A nanobody against an AraC-like DNA-binding protein

The target was an AraC-like DNA-binding protein from Roseiarcus fermentans, possibly a single domain of it. Every structure and binding outcome described here was computed, not measured.

Target sequence: MFALADKPMHVVIAAMHAQPERKWTLEALARIAGMSRSSFAVRFKRTVGEPAMDYLTRWRMIVASDRLANRGMPIAVVAPLVGYESEGAFGAAFKRVMGYSPKQFERAAAG

Starting nanobody: DVQLQASGGGSVQAGGSLRLSCVASQNISRFLLQGWYRQVPGSQRERVALILGRFALLAGSVEGRFTISRDNAKNSIYLQMNNLKPEDSAVYYCRAVGRRSYWGQGTQVTVSS

The predicted pose of the binder on its target:
Amino acid sequence: MFALADKPMHVVIAAMHAQPERKWTLEALARIAGMSRSSFAVRFKRTVGEPAMDYLTRWRMIVASDRLANRGMPIAVVAPLVGYESEGAFGAAFKRVMGYSPKQFERAAAG
Amino acid sequence: DVQLQASGGGSVQAGGSLRLSCVASQNISRFLLQGWYRQVPGSQRERVALILGRFALLAGSVEGRFTISRDNAKNSIYLQMNNLKPEDSAVYYCRAVGRRSYWGQGTQVTVSS
């Protein structure tokens, strides 16, 4: 439902959803939207309700949750698949968004 | 402890719609992840839809046809199923992940051609 009336924002959201592992930057997203970086950042936040990079982080965490809970993938495998080069960075982001560490979540899902 | 009760299944002709409901015995805002899964006899349970905050993740086979939603005031999650196909026939289970995984008992969906 986000950005349905705003076609450039819809295209950007679709791209982020399709490739969560990609090293997205505001510059790359703005290029997809056909805008300058600053115009994109303002328009995305106005239209979607949060900064684009925060949106991406939250999307990555639901994808990671699926991989951990439903696909039996180890944390070390999931981190790069959702765009994190280190388990530490992934763990911090996951705990910030989810409230549990990836290991705690994995145990909860298995139990 | 948490109990989940799934309901809303039934029989419908292909192209039809159904809405599944899952009511939790406790406040669902406590859970990290909630979703719907389905299983046909002899197969593994498969993830159909997940919800995390305002974000949803759908299986590719149901993308554009199914919608997951949550109503915290009613302690419920829903699966709206549109344009149903015979291959959607299965027992559907809701799940909530908190301190552990909690599963509903399931509700049968049968789609006839």

Numbering is sequential along each chain, with no antibody scheme, and all swaps are in the binder.

The starting design lay across a largely helical surface. Its CDR2 residues Leu52, Phe55 and Leu57 gathered around target Ile62, while Leu32 and Leu33 of CDR1 and Val97 of CDR3 met target Phe105. From the framework, Arg47 formed a salt bridge with target Asp66, and Tyr37 hydrogen-bonded to target Asn70.

1. The first step was p.Gly53Glu + p.Val97Ile. Gly53 in CDR2 had no lasting contact, and Val97 rested on target Phe105, Ala108 and Ala109. Predicted affinity increased, and this became the working design. Glu53 formed a salt bridge with target Arg58, while Ile97 kept valine's partners. Either charge pairing or fuller packing could have been responsible.

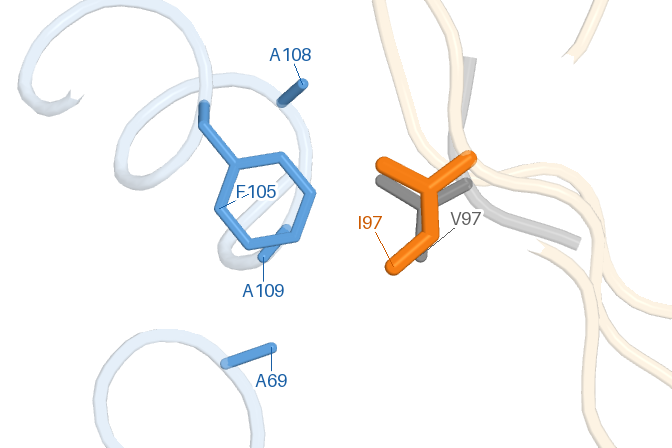
The p.Val97Ile swap (old side chain gray, new orange) beside target Phe105, Ala108 and Ala109 (blue). Throughout, dashed lines are the polar contacts of just the one model drawn; only those that persist from model to model count as bonds in the text.

2. In p.Leu52Phe + p.Arg95Gly, the leucine had touched target Ile62 and Met98, and the CDR3 arginine had hydrogen-bonded to target Asn70 and the Ala109 backbone. The variant was far less likely to bind, by the model, and was dropped. No reliable pose emerged. Glycine could not supply arginine's side-chain bonds, a plausible but unisolated cause.

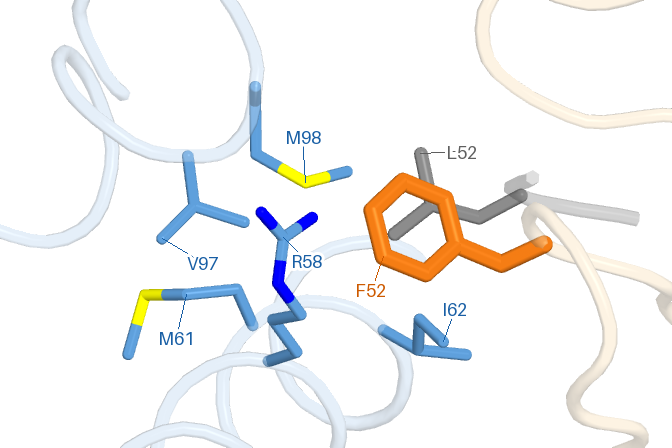
The p.Leu52Phe swap near target Ile62 and Met98.

3. Next came p.Arg54Met + p.Ile97Ser. Arg54 in CDR2 had touched target Phe2, bonded to the Val48 backbone and paired with Glu50, close to the like-charged Arg58; Ile97 lay on target Phe105, Ala108 and Ala109. The modelled interface deteriorated sharply, and neither swap was kept. The binder's placement became uncertain, perhaps through loss of a charge pair, nonpolar packing or both.

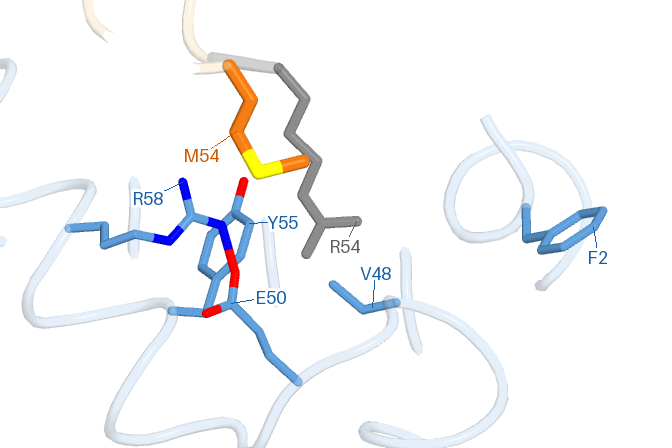
The p.Arg54Met swap near target Val48, Glu50 and Arg58.

4. The swap p.Leu32Pro replaced a CDR1 leucine that by then touched only target Met98. It was computed to be favorable and entered the working design. Pro32 reached both Met98 and Tyr100 of the target. Its compact ring probably suited the aromatic neighbor and may have steadied the loop.

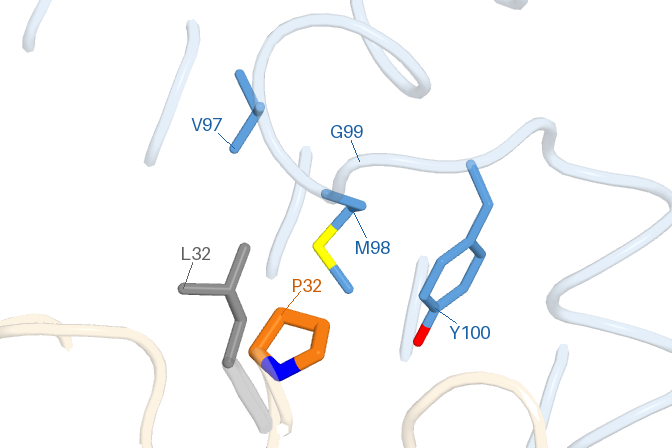
The p.Leu32Pro swap beside target Met98 and Tyr100.

5. Before p.Phe55Leu + p.Ile97Thr, Phe55 nestled among target Tyr55, Arg58, Trp59 and Ile62, while Ile97 touched target Phe105 and made a backbone hydrogen bond to Tyr100. Predicted affinity held roughly level, so the working design stood. Leu55 retained the same partners, and Thr97, branched like isoleucine, still met Phe105. Binder Leu52 gained a backbone bond to target Arg58, but polar contacts from binder Glu53, Arg54 and Arg95 lapsed. Gains and losses may have cancelled.

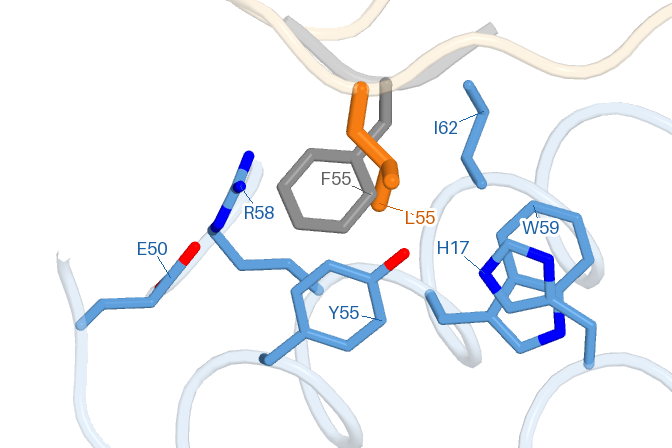
The p.Phe55Leu swap among target Tyr55, Arg58, Trp59 and Ile62.

6. The pair p.Arg95Thr + p.Arg99Lys altered two CDR3 arginines, the first bonded to target Asn70 and Ala109, the second only grazing target Tyr100 and Ala108. The combination was expected to hurt and was set aside. Thr95 made no lasting contact, and Lys99 remained peripheral. Threonine's short reach was the likelier cause, despite an added bond from binder Ser101 to the target Ala108 backbone.

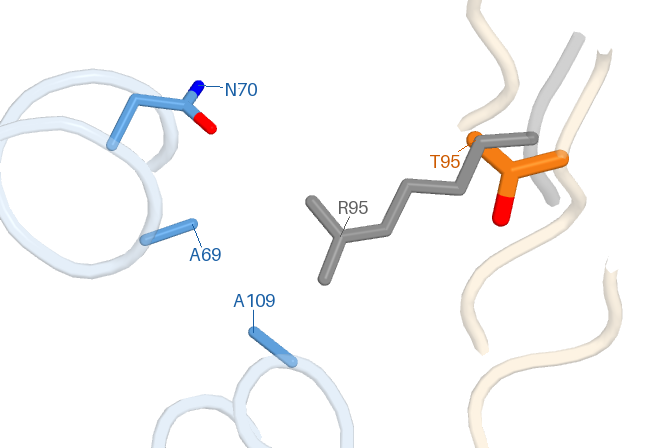
The p.Arg95Thr swap near target Asn70 and Ala109.

7. With p.Arg99Val, the arginine that brushed target Tyr100 and Ala108 was changed alone. The modelled interface was about as good as before, and the swap was not adopted. Val99 settled against Tyr100, but nonpolar contact at this edge apparently added little.

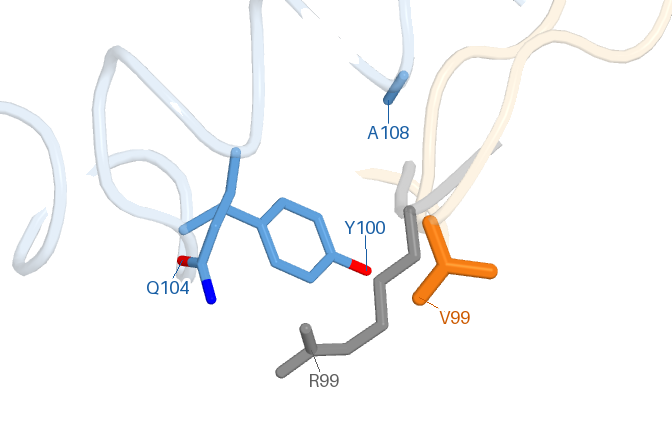
The p.Arg99Val swap near target Tyr100 and Ala108.

8. In CDR1, p.Leu33Met exchanged a leucine lying against target Phe105. Predicted affinity decreased, and leucine stayed. Met33 touched target Ile62, Ser65 and Met98 instead, and binder Leu50 lost its contact with Ile62. The flexible chain seemed to have traded a useful fit against the aromatic ring for less valuable contacts.

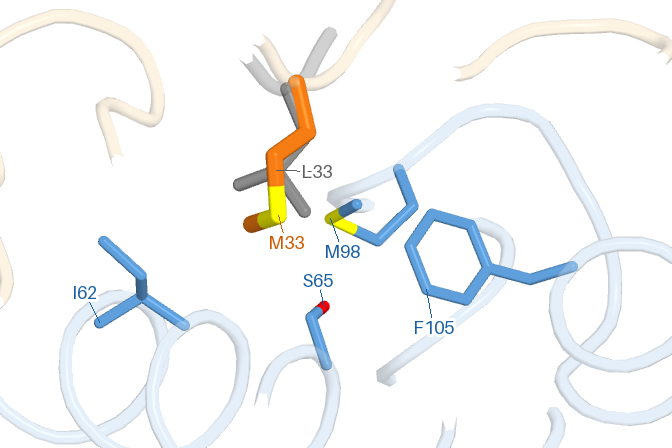
The p.Leu33Met swap among target Ile62, Ser65, Met98 and Phe105.

9. The step p.Leu33Asp + p.Ile97Leu changed both residues resting on target Phe105, including the one whose backbone bonded to Tyr100. It was computed to be strongly unfavorable and was discarded. The model gave no dependable pose. Burying a carboxylate on a nonpolar patch was probably costly, though leucine's different branching could also have mattered.

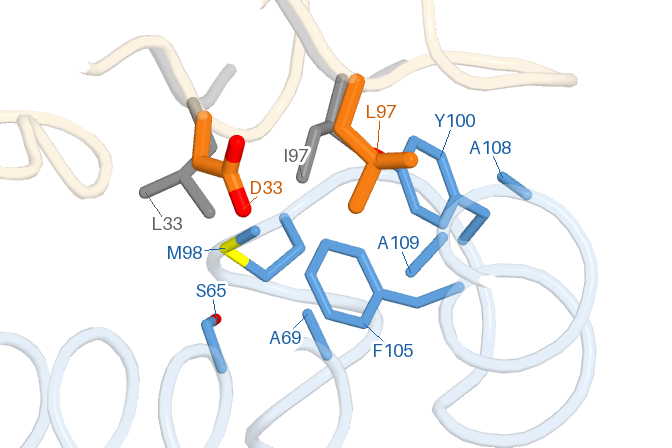
The p.Leu33Asp + p.Ile97Leu variant, overlaid on the earlier pose, near target Met98, Tyr100 and Phe105.

10. The swap p.Leu52Phe returned alone, again replacing the leucine against target Ile62 and Met98. Predicted affinity was essentially unchanged, and Leu52 remained. The ring kept both contacts and added target Arg58 and Val97, suggesting spare room but no reward for filling it. This pointed to the loss of binder Arg95 as the main problem in step 2.

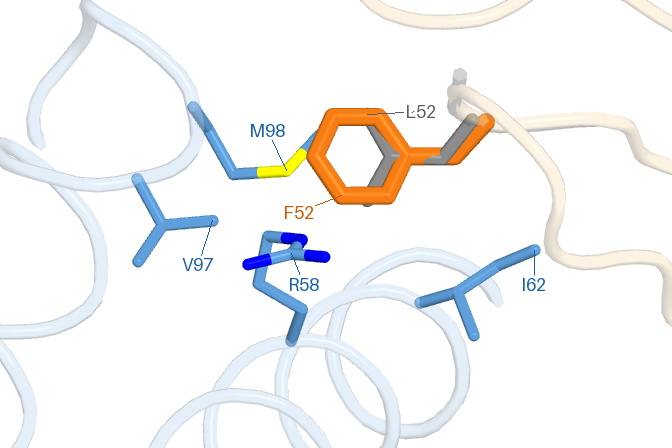
The p.Leu52Phe swap among target Arg58, Ile62, Val97 and Met98.

11. In p.Arg54Tyr, the outgoing arginine had engaged target Val48 and Glu50 while sitting near Arg58. The variant was about equally likely to bind, by the model, and was not retained. Tyr54 hydrogen-bonded to Glu50, and binder Glu53 leaned on Arg58. Relief of charge repulsion may have offset the lost salt bridge.

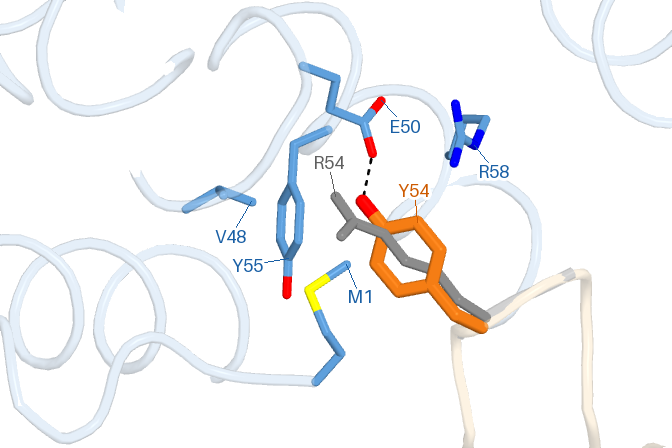
The p.Arg54Tyr swap near target Val48, Glu50 and Arg58.

12. For p.Leu50Glu + p.Ile97Ser, the CDR2 leucine had touched target Ile62 and Asp66, and the isoleucine had engaged target Phe105 and Tyr100. Predicted affinity decreased steeply, leaving the working design intact. No pose could be trusted. Glutamate beside Asp66 would be expected to repel it, and serine offered Phe105 little surface. Ser97 had also appeared in step 3 but was never tested alone.

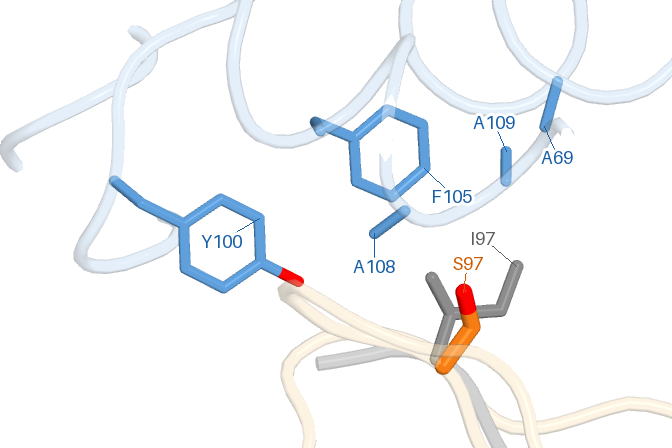
The p.Ile97Ser swap, overlaid on the earlier pose, near target Tyr100 and Phe105.

13. The swap p.Arg54Lys kept the charge of the residue contacting target Val48 and Glu50. It was computed to be neutral and was not carried forward. Lys54 found no stable partner, implying that arginine's contacts were dispensable and making Ser97 the stronger suspect in step 3.

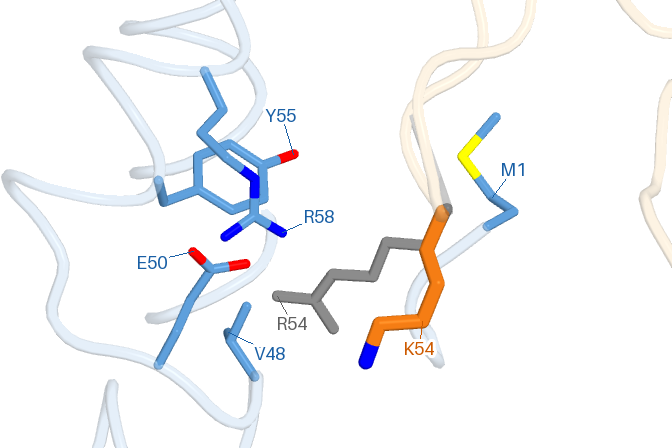
The p.Arg54Lys swap near target Val48, Glu50 and Arg58.

14. In p.Phe55Leu + p.Arg99Glu, the phenylalanine had lain among target Tyr55, Arg58, Trp59 and Ile62, and the arginine had skimmed target Tyr100 and Ala108. The modelled interface improved, and both swaps joined the working design. Leu55 preserved its predecessor's contacts, while Glu99 pressed against Tyr100 and made a backbone hydrogen bond to it. Binder Leu33 gained target Ile62, and binder Arg54 lost its bonds to target Val48 and Glu50. Closer seating on Tyr100 may have helped, but neither swap was isolated.

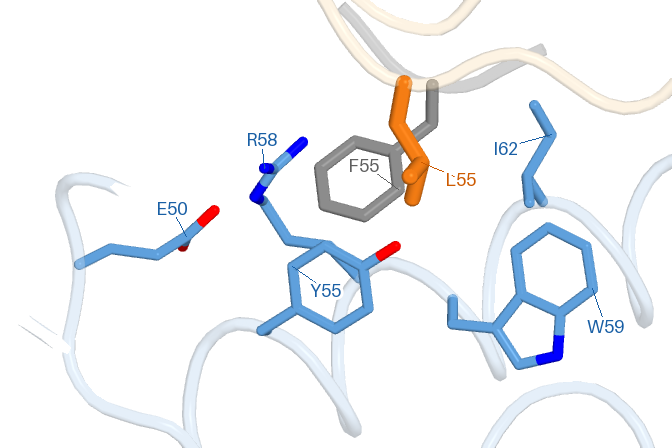
The p.Phe55Leu swap beside target Tyr55, Arg58, Trp59 and Ile62.

15. In CDR3, p.Ser101Tyr replaced a serine that bonded to the target Ala108 backbone through both its main chain and its side chain. The change was expected to hurt, so serine was kept. Tyr101 lay against target Ala108 and Gly111 without those bonds, and binder Arg95 lost its bond to target Asn70. The bulky ring probably disturbed the close backbone pairing.

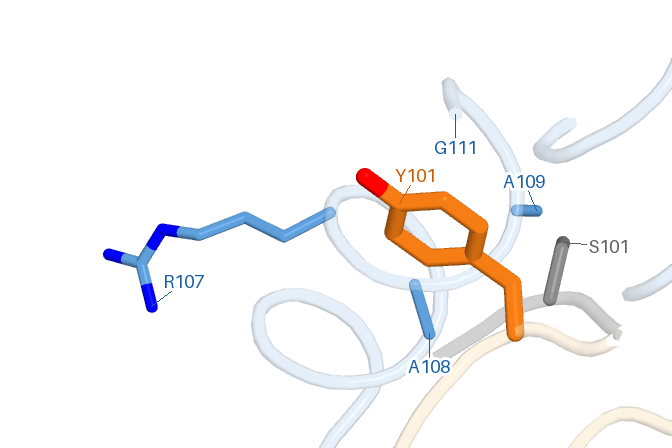
The p.Ser101Tyr swap near target Ala108 and Gly111.

16. The swap p.Glu99Asp shortened the residue that touched and backbone-bonded to target Tyr100. Predicted affinity scarcely moved, and Glu99 stayed. Asp99 kept both interactions, suggesting that the exact length mattered little.

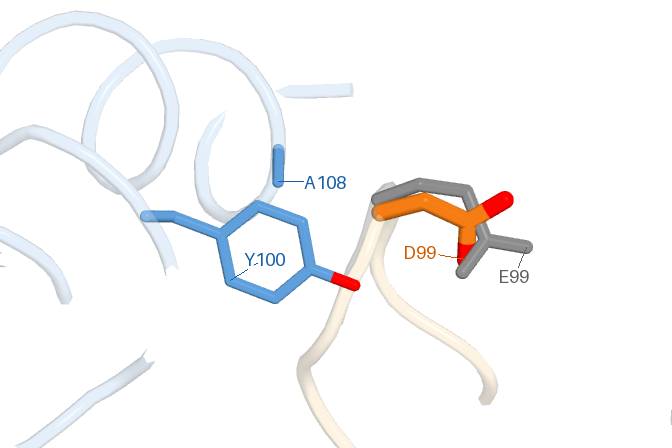
The p.Glu99Asp swap near target Tyr100 and Ala108.

The best design came from step 14 and carried p.Leu32Pro + p.Gly53Glu + p.Phe55Leu + p.Val97Ile + p.Arg99Glu. Its interface was confidently modelled, and its predicted affinity was far above that of the start.

Final nanobody: DVQLQASGGGSVQAGGSLRLSCVASQNISRFPLQGWYRQVPGSQRERVALILERLALLAGSVEGRFTISRDNAKNSIYLQMNNLKPEDSAVYYCRAIGERSYWGQGTQVTVSS

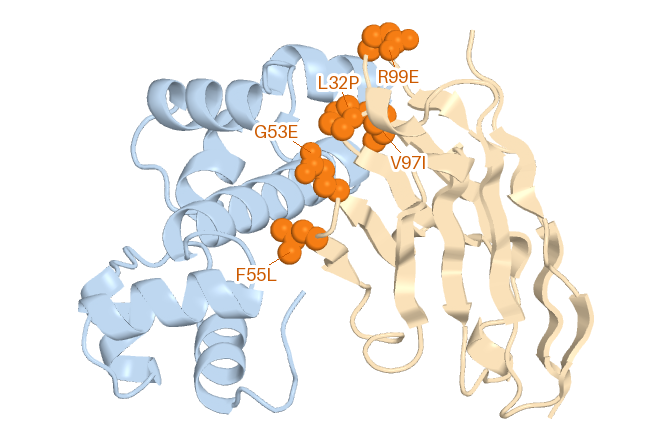
The final complex, with the target pale blue, the binder pale orange and the changed side chains as orange spheres.

The predictions favored a nonpolar core with polar anchors. Binder leucines at 50, 52, 55 and 57 surrounded target Ile62, with phenylalanine also accommodated at 52 and 55. Target Phe105 was well served by binder Leu33 and a beta-branched residue at 97, isoleucine in the best design. Binder Pro32 suited target Met98 and Tyr100, and either acidic residue at 99 sat against Tyr100. The anchors were binder Arg47 at target Asp66, Tyr37 and the long Arg95 at target Asn70, and the small Ser101 at the target Ala108 backbone; Arg47 and Tyr37 were never varied. Binder position 54 was permissive, and the Glu53 salt bridge did not persist. The predictions argued against shortening Arg95, methionine at 33 and bulk at 101, and, on the evidence of paired swaps only, against acidic residues at 33 or 50 and serine at 97.